Reading the mutants of a nanobody against an Hpt domain

The starting design is a 125-residue nanobody with this sequence: EVQLLESGGGLVQPGGSLRLSCAASGRTSSILIMGWFRQAPGKGREFVATIYWIDGSTYYGDSVKGRFTISRDNSKNTAYLQMNSLRAEDTAVYYCAAFARDRGDDGFFELYFYWGQGTQVTVSS

Its target is an Hpt domain protein from Oleidesulfovibrio, possibly one domain of a longer chain: MATRPMELPVFAPDEAAQHLGLRREDVLYLAGMFLQDVKAWRETLETVAVQPDLLRAAAHRLKGEAANLGAQALRAAAFALESAILSGSCRVQTEELRLALLAELEAFAQEMHDGWQGKEAGVSKVTD

The predicted pose of the binder on its target:
Amino acid sequence: MATRPMELPVFAPDEAAQHLGLRREDVLYLAGMFLQDVKAWRETLETVAVQPDLLRAAAHRLKGEAANLGAQALRAAAFALESAILSGSCRVQTEELRLALLAELEAFAQEMHDGWQGKEAGVSKVTD
Amino acid sequence: EVQLLESGGGLVQPGGSLRLSCAASGRTSSILIMGWFRQAPGKGREFVATIYWIDGSTYYGDSVKGRFTISRDNSKNTAYLQMNSLRAEDTAVYYCAAFARDRGDDGFFELYFYWGQGTQVTVSS
């Protein structure tokens, strides 16, 4: 009876569309706009790395963005970091979670970049 | 912040027409998409129509294609939904929505989702 760990998708646009009441293509558009923010998010997570209150606030905001966009793995990483800070976890654990969050941010950006480039070049890879 | 003011709902006979308006105010330069969604009694929220603010592209739910037309007036930051050939199954509360991307005080962009209060449309003989 299924004991495999649940793996969260990097991007679940159909679930996000259902949650928001939008078309899948609207979610893709919104996710593409988020790509313009990835550098700023990376810089923020680096800048506030040793400032727990600011890091928690950044994680909280990114969790909300990720939830709206169907970036489920990113949301989970942001939630884990926020939760660890709120529970007083040590700096080693918090830093590991911050790096994991950065890794999921990059994974989401790469997923959107591949689909976004295909859309701009007329390739319909993600439409089916 | 963006605030949405809806108008134009009401009671209409089958086959009739109504026009909904949604005026956006506040930080309206950040709007990416405006649209309408509807919720009939006992049902979930259903996508009706969206218009992309940058280029005017429009998209419609299958149940309303050919009968409803979404349009915009960028100078008034207002979206319009013209509803023709109305049917009983179009009876619902219609919600205006705006989806925006704006730069926060911390220097990076965020996505914001704004919803109107809803306006009742009733199609009944």

At the outset, the nanobody has no reliably predicted position on the target. All structures and binding outcomes here come from computation, and none is measured. Each mutant is compared with the parent sequence, meaning the best design so far. Residues are numbered sequentially along each chain, without an antibody numbering scheme.

What happens with Y59→I, in the binder's CDR2?

Result: The mutant ranks about level with the parent sequence, which stays. Neither the aromatic tyrosine nor the branched isoleucine gives a dependable pose, so there are no contacts to compare.

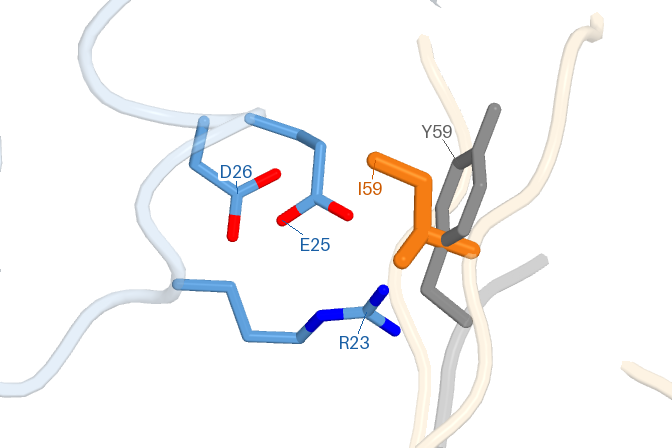
Y59→I near target R23, E25 and D26, with the old side chain in gray, the new one in orange and target residues in blue. Each close-up shows one of several predicted models, with close polar atoms joined by dashes; the text follows the consensus of the predictions, so the two can differ.

How does E110→K, a charge reversal in CDR3, fare?

Result: It ranks lower and is dropped. The binder's placement is uncertain with either charge, so the loss cannot be traced to a particular target residue.

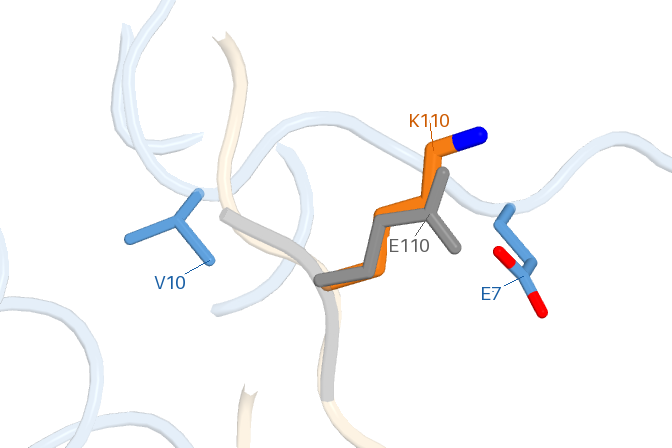
E110→K with target E7 and V10, the parent binder laid onto the mutant's pose.

What about F99→L, near the start of CDR3?

Result: This mutant also ranks lower. Leucine keeps the position hydrophobic but gives up the broad ring. That ring may matter, although neither model is settled enough to show how.

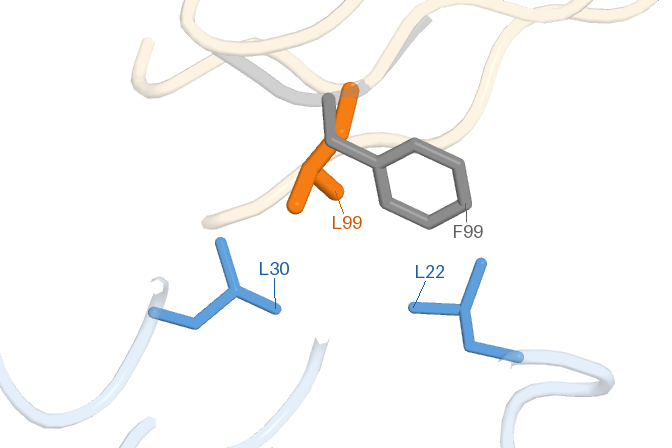
F99→L beside target L22 and L30.

What does E110→D do in CDR3?

Result: The design ranks lower, still without a trustworthy pose. Aspartate keeps the negative charge on a chain one carbon shorter. Since lysine also loses here, glutamate's reach may count along with its charge.

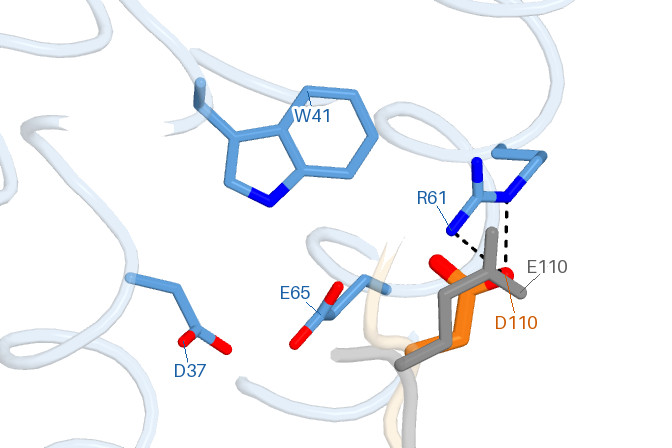
E110→D among target D37, W41, R61 and E65.

How does the binder respond to I33→Y, in CDR1?

Result: A lower rank leaves the parent sequence in place. A compact aliphatic side chain becomes a large ring with a polar tip, but with both poses in doubt, crowding is only a guess.

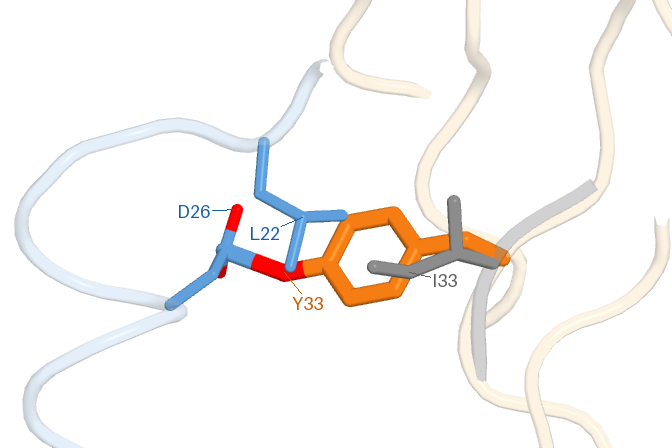
I33→Y with target L22 and D26, the parent binder laid onto the mutant's pose.

What comes of T50→F, in CDR2?

Result: The mutant ranks below the parent sequence. Phenylalanine adds bulk and removes a hydroxyl that can form hydrogen bonds. Neither version docks convincingly, so the two effects cannot be separated.

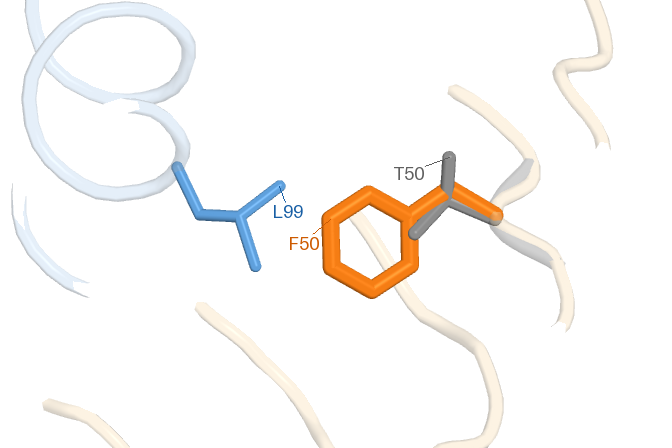
T50→F with target L99, the parent binder laid onto the mutant's pose.

Where does L111→Y, in CDR3, place the design?

Result: It ranks lower. Tyrosine is longer, stiffer and more polar than leucine, and the unresolved poses do not reveal which difference matters.

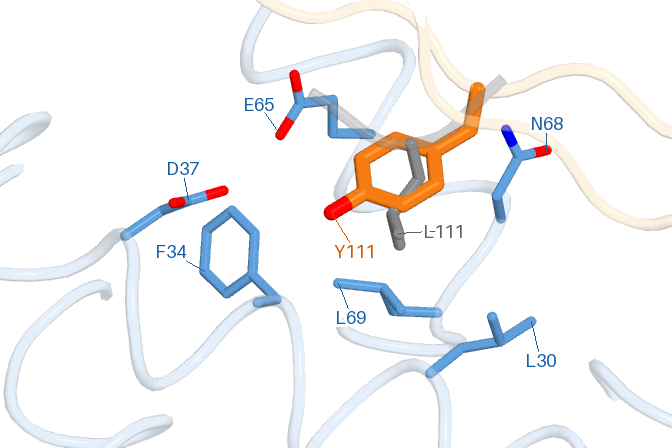
L111→Y among target L30, F34, D37, E65, N68 and L69.

What is the effect of L32→R, in CDR1?

Result: The arginine mutant ranks lower and is set aside. A long, positively charged side chain replaces a hydrophobic one, and the binder's position remains as uncertain as before.

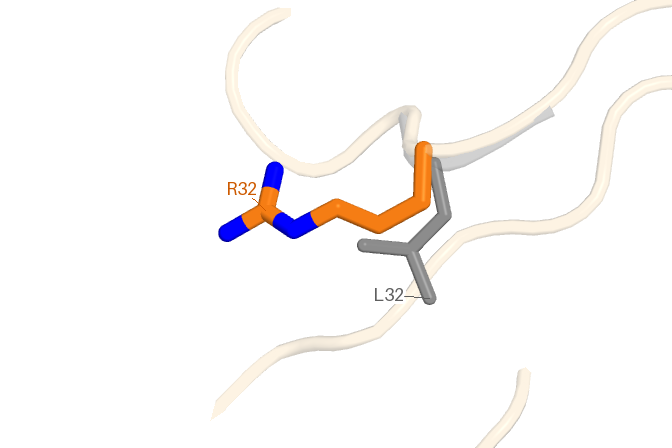
L32→R with the parent binder laid onto the mutant's pose and no target residue close enough to draw.

What happens with F113→D, toward the end of CDR3?

Result: The rank is essentially unchanged, and the starting design remains the parent sequence. The phenylalanine has no reliable placement, and the aspartate makes no lasting contact with the target. So large a chemical change with so little effect suggests that the ring is dispensable.

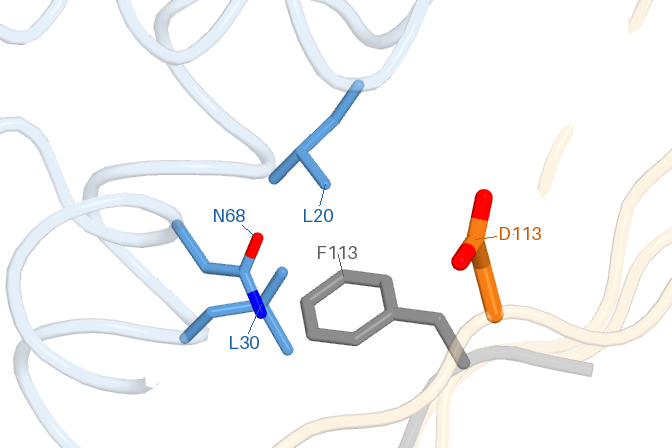
F113→D near target L20, L30 and N68.

How does F108→L, in the middle of CDR3, compare?

Result: This mutant ranks higher and becomes the parent sequence. Where the phenylalanine version has no dependable pose, binder L108 nestles against the target's helical residues A40, W41 and T44, and also reaches R61. The patch is largely nonpolar, and a smaller, more flexible hydrophobic side chain plausibly fits it more easily than a rigid ring.

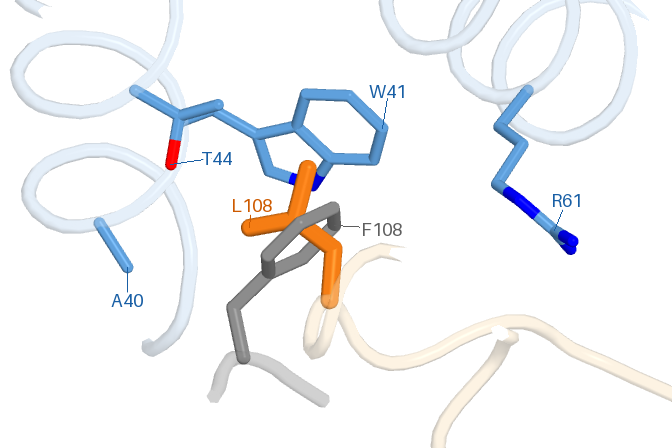
F108→L beside target A40, W41, T44 and R61.

With L108 in place, what does Y59→D do in CDR2?

Result: The mutant ranks far lower and is discarded. In the parent sequence, binder Y59 lies against target R23, whereas with aspartate the binder no longer has a reliable pose. An acid might seem a natural partner for arginine, but the target's E25 is also nearby. Losing the ring's surface and adding a negative charge there could both contribute.

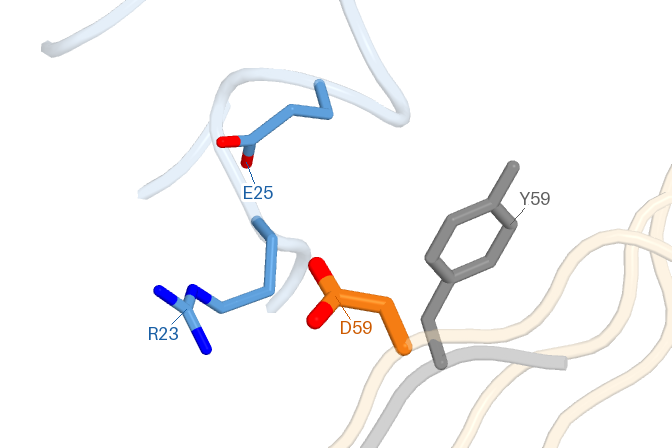
Y59→D near target R23 and E25.

What about F113→T, in CDR3?

Result: It ranks higher, so T113 joins L108 in the parent sequence. Binder F113 rests against target L20 and N68, while threonine only grazes L20. Binder L111 also loses its contact with target L69. These losses do not explain the gain, though they agree with the aspartate mutant in suggesting that the ring is unnecessary.

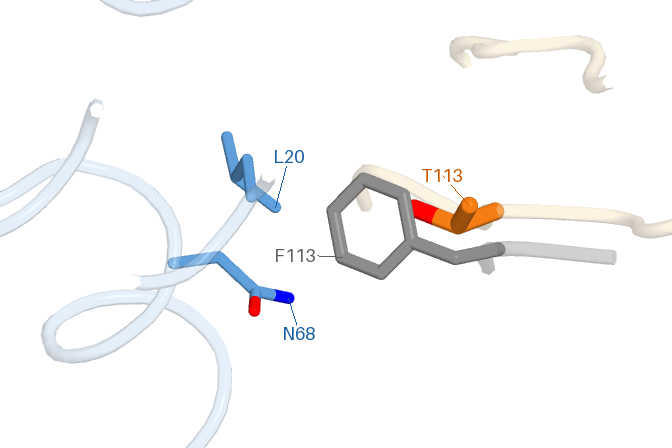
F113→T beside target L20 and N68.

How does Y59→I fare in CDR2, now alongside L108 and T113?

Result: This time it ranks lower and is not kept. Isoleucine retains tyrosine's contact with target R23 and adds one with E25. Elsewhere, binder F47 meets target L22, binder T50 hydrogen bonds to target D26, and the backbone of binder Y60 bonds to target R23, while binder L108 parts from target R61.

A richer set of contacts therefore need not mean better predicted binding. The same mutation is neutral in the starting design, perhaps because the ring matters only once the binder has a settled position.

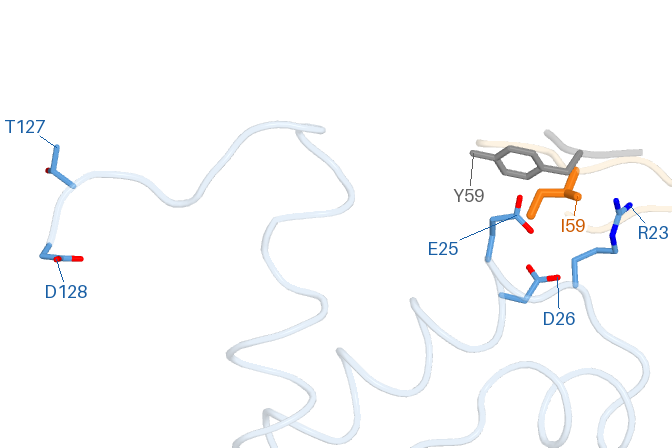
Y59→I among target R23, E25, D26, T127 and D128.

What follows from Y52→H, also in CDR2?

Result: The design ranks higher, and H52 is carried forward. Like the tyrosine it replaces, histidine hydrogen bonds to target D26 and leans on target Y29. Around it, the backbone of binder L32 gains a hydrogen bond to Y29, binder T50 gains one to D26, and binder F47 takes over from F37 against target L22. Binder Y59 loses touch with target R23, as does binder L108 with target R61.

The shorter ring may let CDR1 and CDR2 seat better while doing the same job. The F47 and T50 contacts also appear in the lower-ranking Y59→I mutant, so they cannot be the whole explanation.

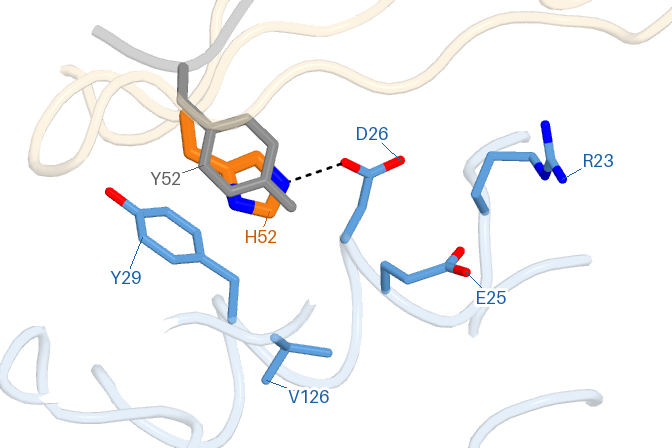
Y52→H among target R23, E25, D26, Y29 and V126.

What does I54→D do, further along CDR2?

Result: The mutant ranks far lower, and isoleucine stays. Binder I54 presses against target M33 and makes a backbone hydrogen bond to target Y29. With aspartate, the binder takes a different pose, in which D54 forms a salt bridge with target R23. Methionine is a poor neighbor for a charged group, and the new bridge apparently fails to make up for the arrangement that is lost.

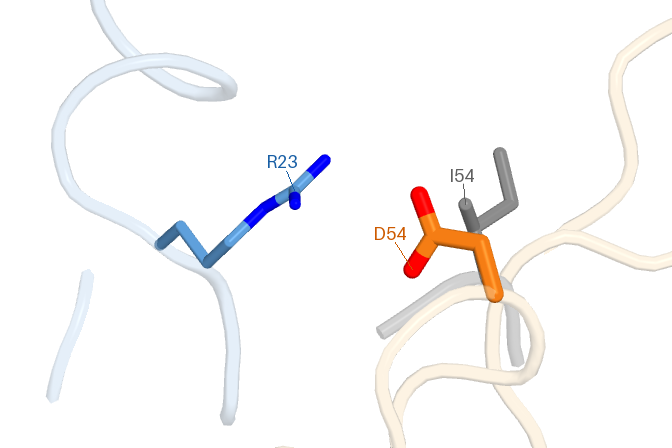
I54→D with target R23, the parent binder laid onto the mutant's pose.

How does L32→F, in CDR1, turn out?

Result: It ranks much lower and is dropped. Binder L32 touches target L30 and M33 while its backbone hydrogen bonds to target Y29. Phenylalanine keeps L30 and lies against Y29, but loses both the hydrogen bond and M33, which binder R101 now contacts. The ring probably disturbs a close fit. Since arginine also ranks lower here, leucine's size and nonpolar character both seem to suit the site.

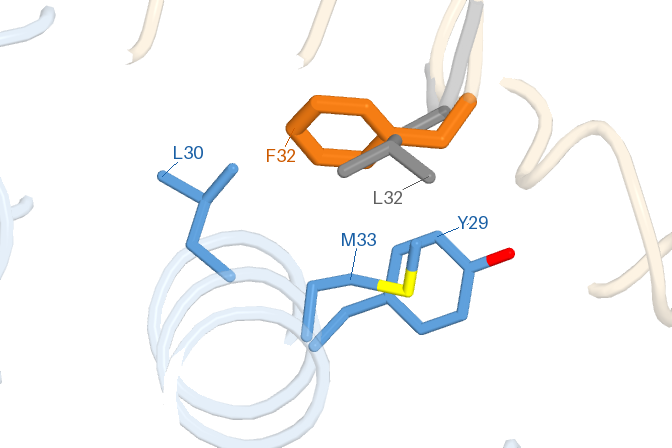
L32→F beside target Y29, L30 and M33.

What happens with Y59→F, in CDR2?

Result: The two rank about equally, and the parent sequence keeps its tyrosine. Binder Y59 now lies against target E25, and phenylalanine does the same. The hydroxyl thus seems to add little. Taken with the isoleucine and aspartate mutants, this points to the aromatic ring as the useful part once the binder is seated.

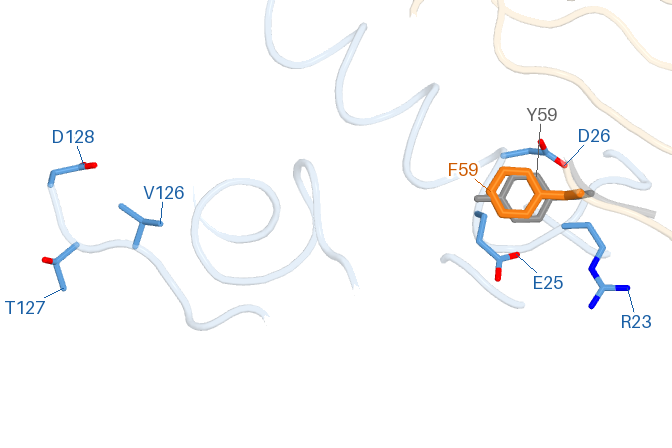
Y59→F among target R23, E25, D26, V126, T127 and D128.

What is the effect of Y112→S, in CDR3?

Result: The mutant ranks higher and becomes the parent sequence. Binder Y112 only brushes target R61, and serine makes no persistent contact with the target. Meanwhile, binder L108 regains its contact with R61. Removing a large, little-used ring may give the loop room to settle, which would make the benefit indirect.

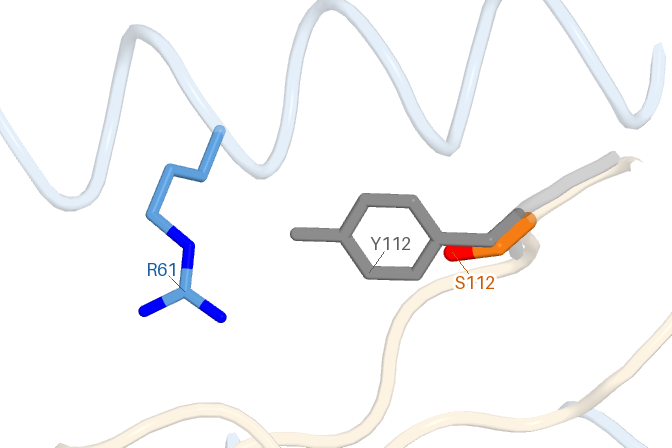
Y112→S near target R61.

The best design overall carries Y52→H + F108→L + Y112→S + F113→T. It ranks far higher than the starting design, and its interface is predicted with confidence.

Its sequence is: EVQLLESGGGLVQPGGSLRLSCAASGRTSSILIMGWFRQAPGKGREFVATIHWIDGSTYYGDSVKGRFTISRDNSKNTAYLQMNSLRAEDTAVYYCAAFARDRGDDGLFELSTYWGQGTQVTVSS

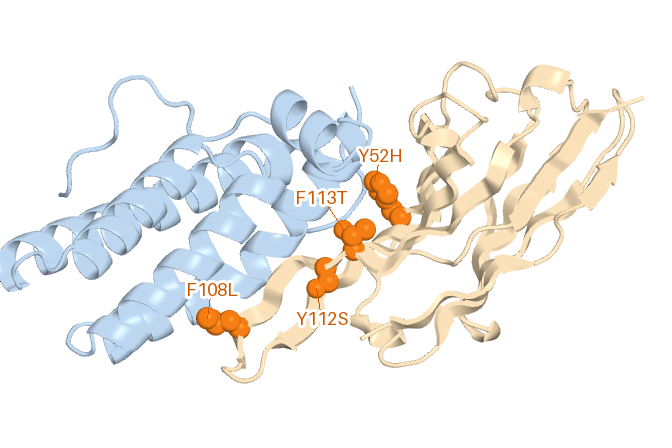
The final complex, with the target in pale blue, the binder in pale orange and the side chains that differ from the start as orange spheres.

What does this target want from a binder? Around the target's helical stretch from D26 to M33, the predictions favor aliphatic side chains of moderate size beside compact hydrogen bonding groups. Binder L32, I33 and I54 together cover target Y29, L30 and M33, with the backbones of L32 and I54 bonding to Y29. Binder T50 and H52 supply hydrogen bonds to target D26. At the adjoining edge, binder F47 and F99 meet target L22, the backbone of binder Y60 bonds to target R23, and an aromatic ring at binder position 59 lies against target E25.

For CDR3, the predictions favor two leucines supported by charge pairs. Binder L108 sits against target A40, W41, T44 and R61, while binder L111 touches target L20, L30 and N68 and bonds through its backbone to E65. Binder D106 and E110 form salt bridges with target R61, and binder R101 forms one with target D37, which binder F109 also touches. Of these charges, only E110 is tested, and glutamate outranks both alternatives in the starting design, even though it ends up near the like charge of target E65. Binder positions 112 and 113 do better with small polar residues. Indeed, every retained mutation replaces an aromatic side chain with a smaller one.

The clearest things to avoid, for predicted binding, are aspartate at binder position 54 or 59 and phenylalanine at 32. The predictions also disfavor arginine at 32, large rings at 33, 50 and 111, and leucine at 99, though that evidence comes from designs whose poses are uncertain.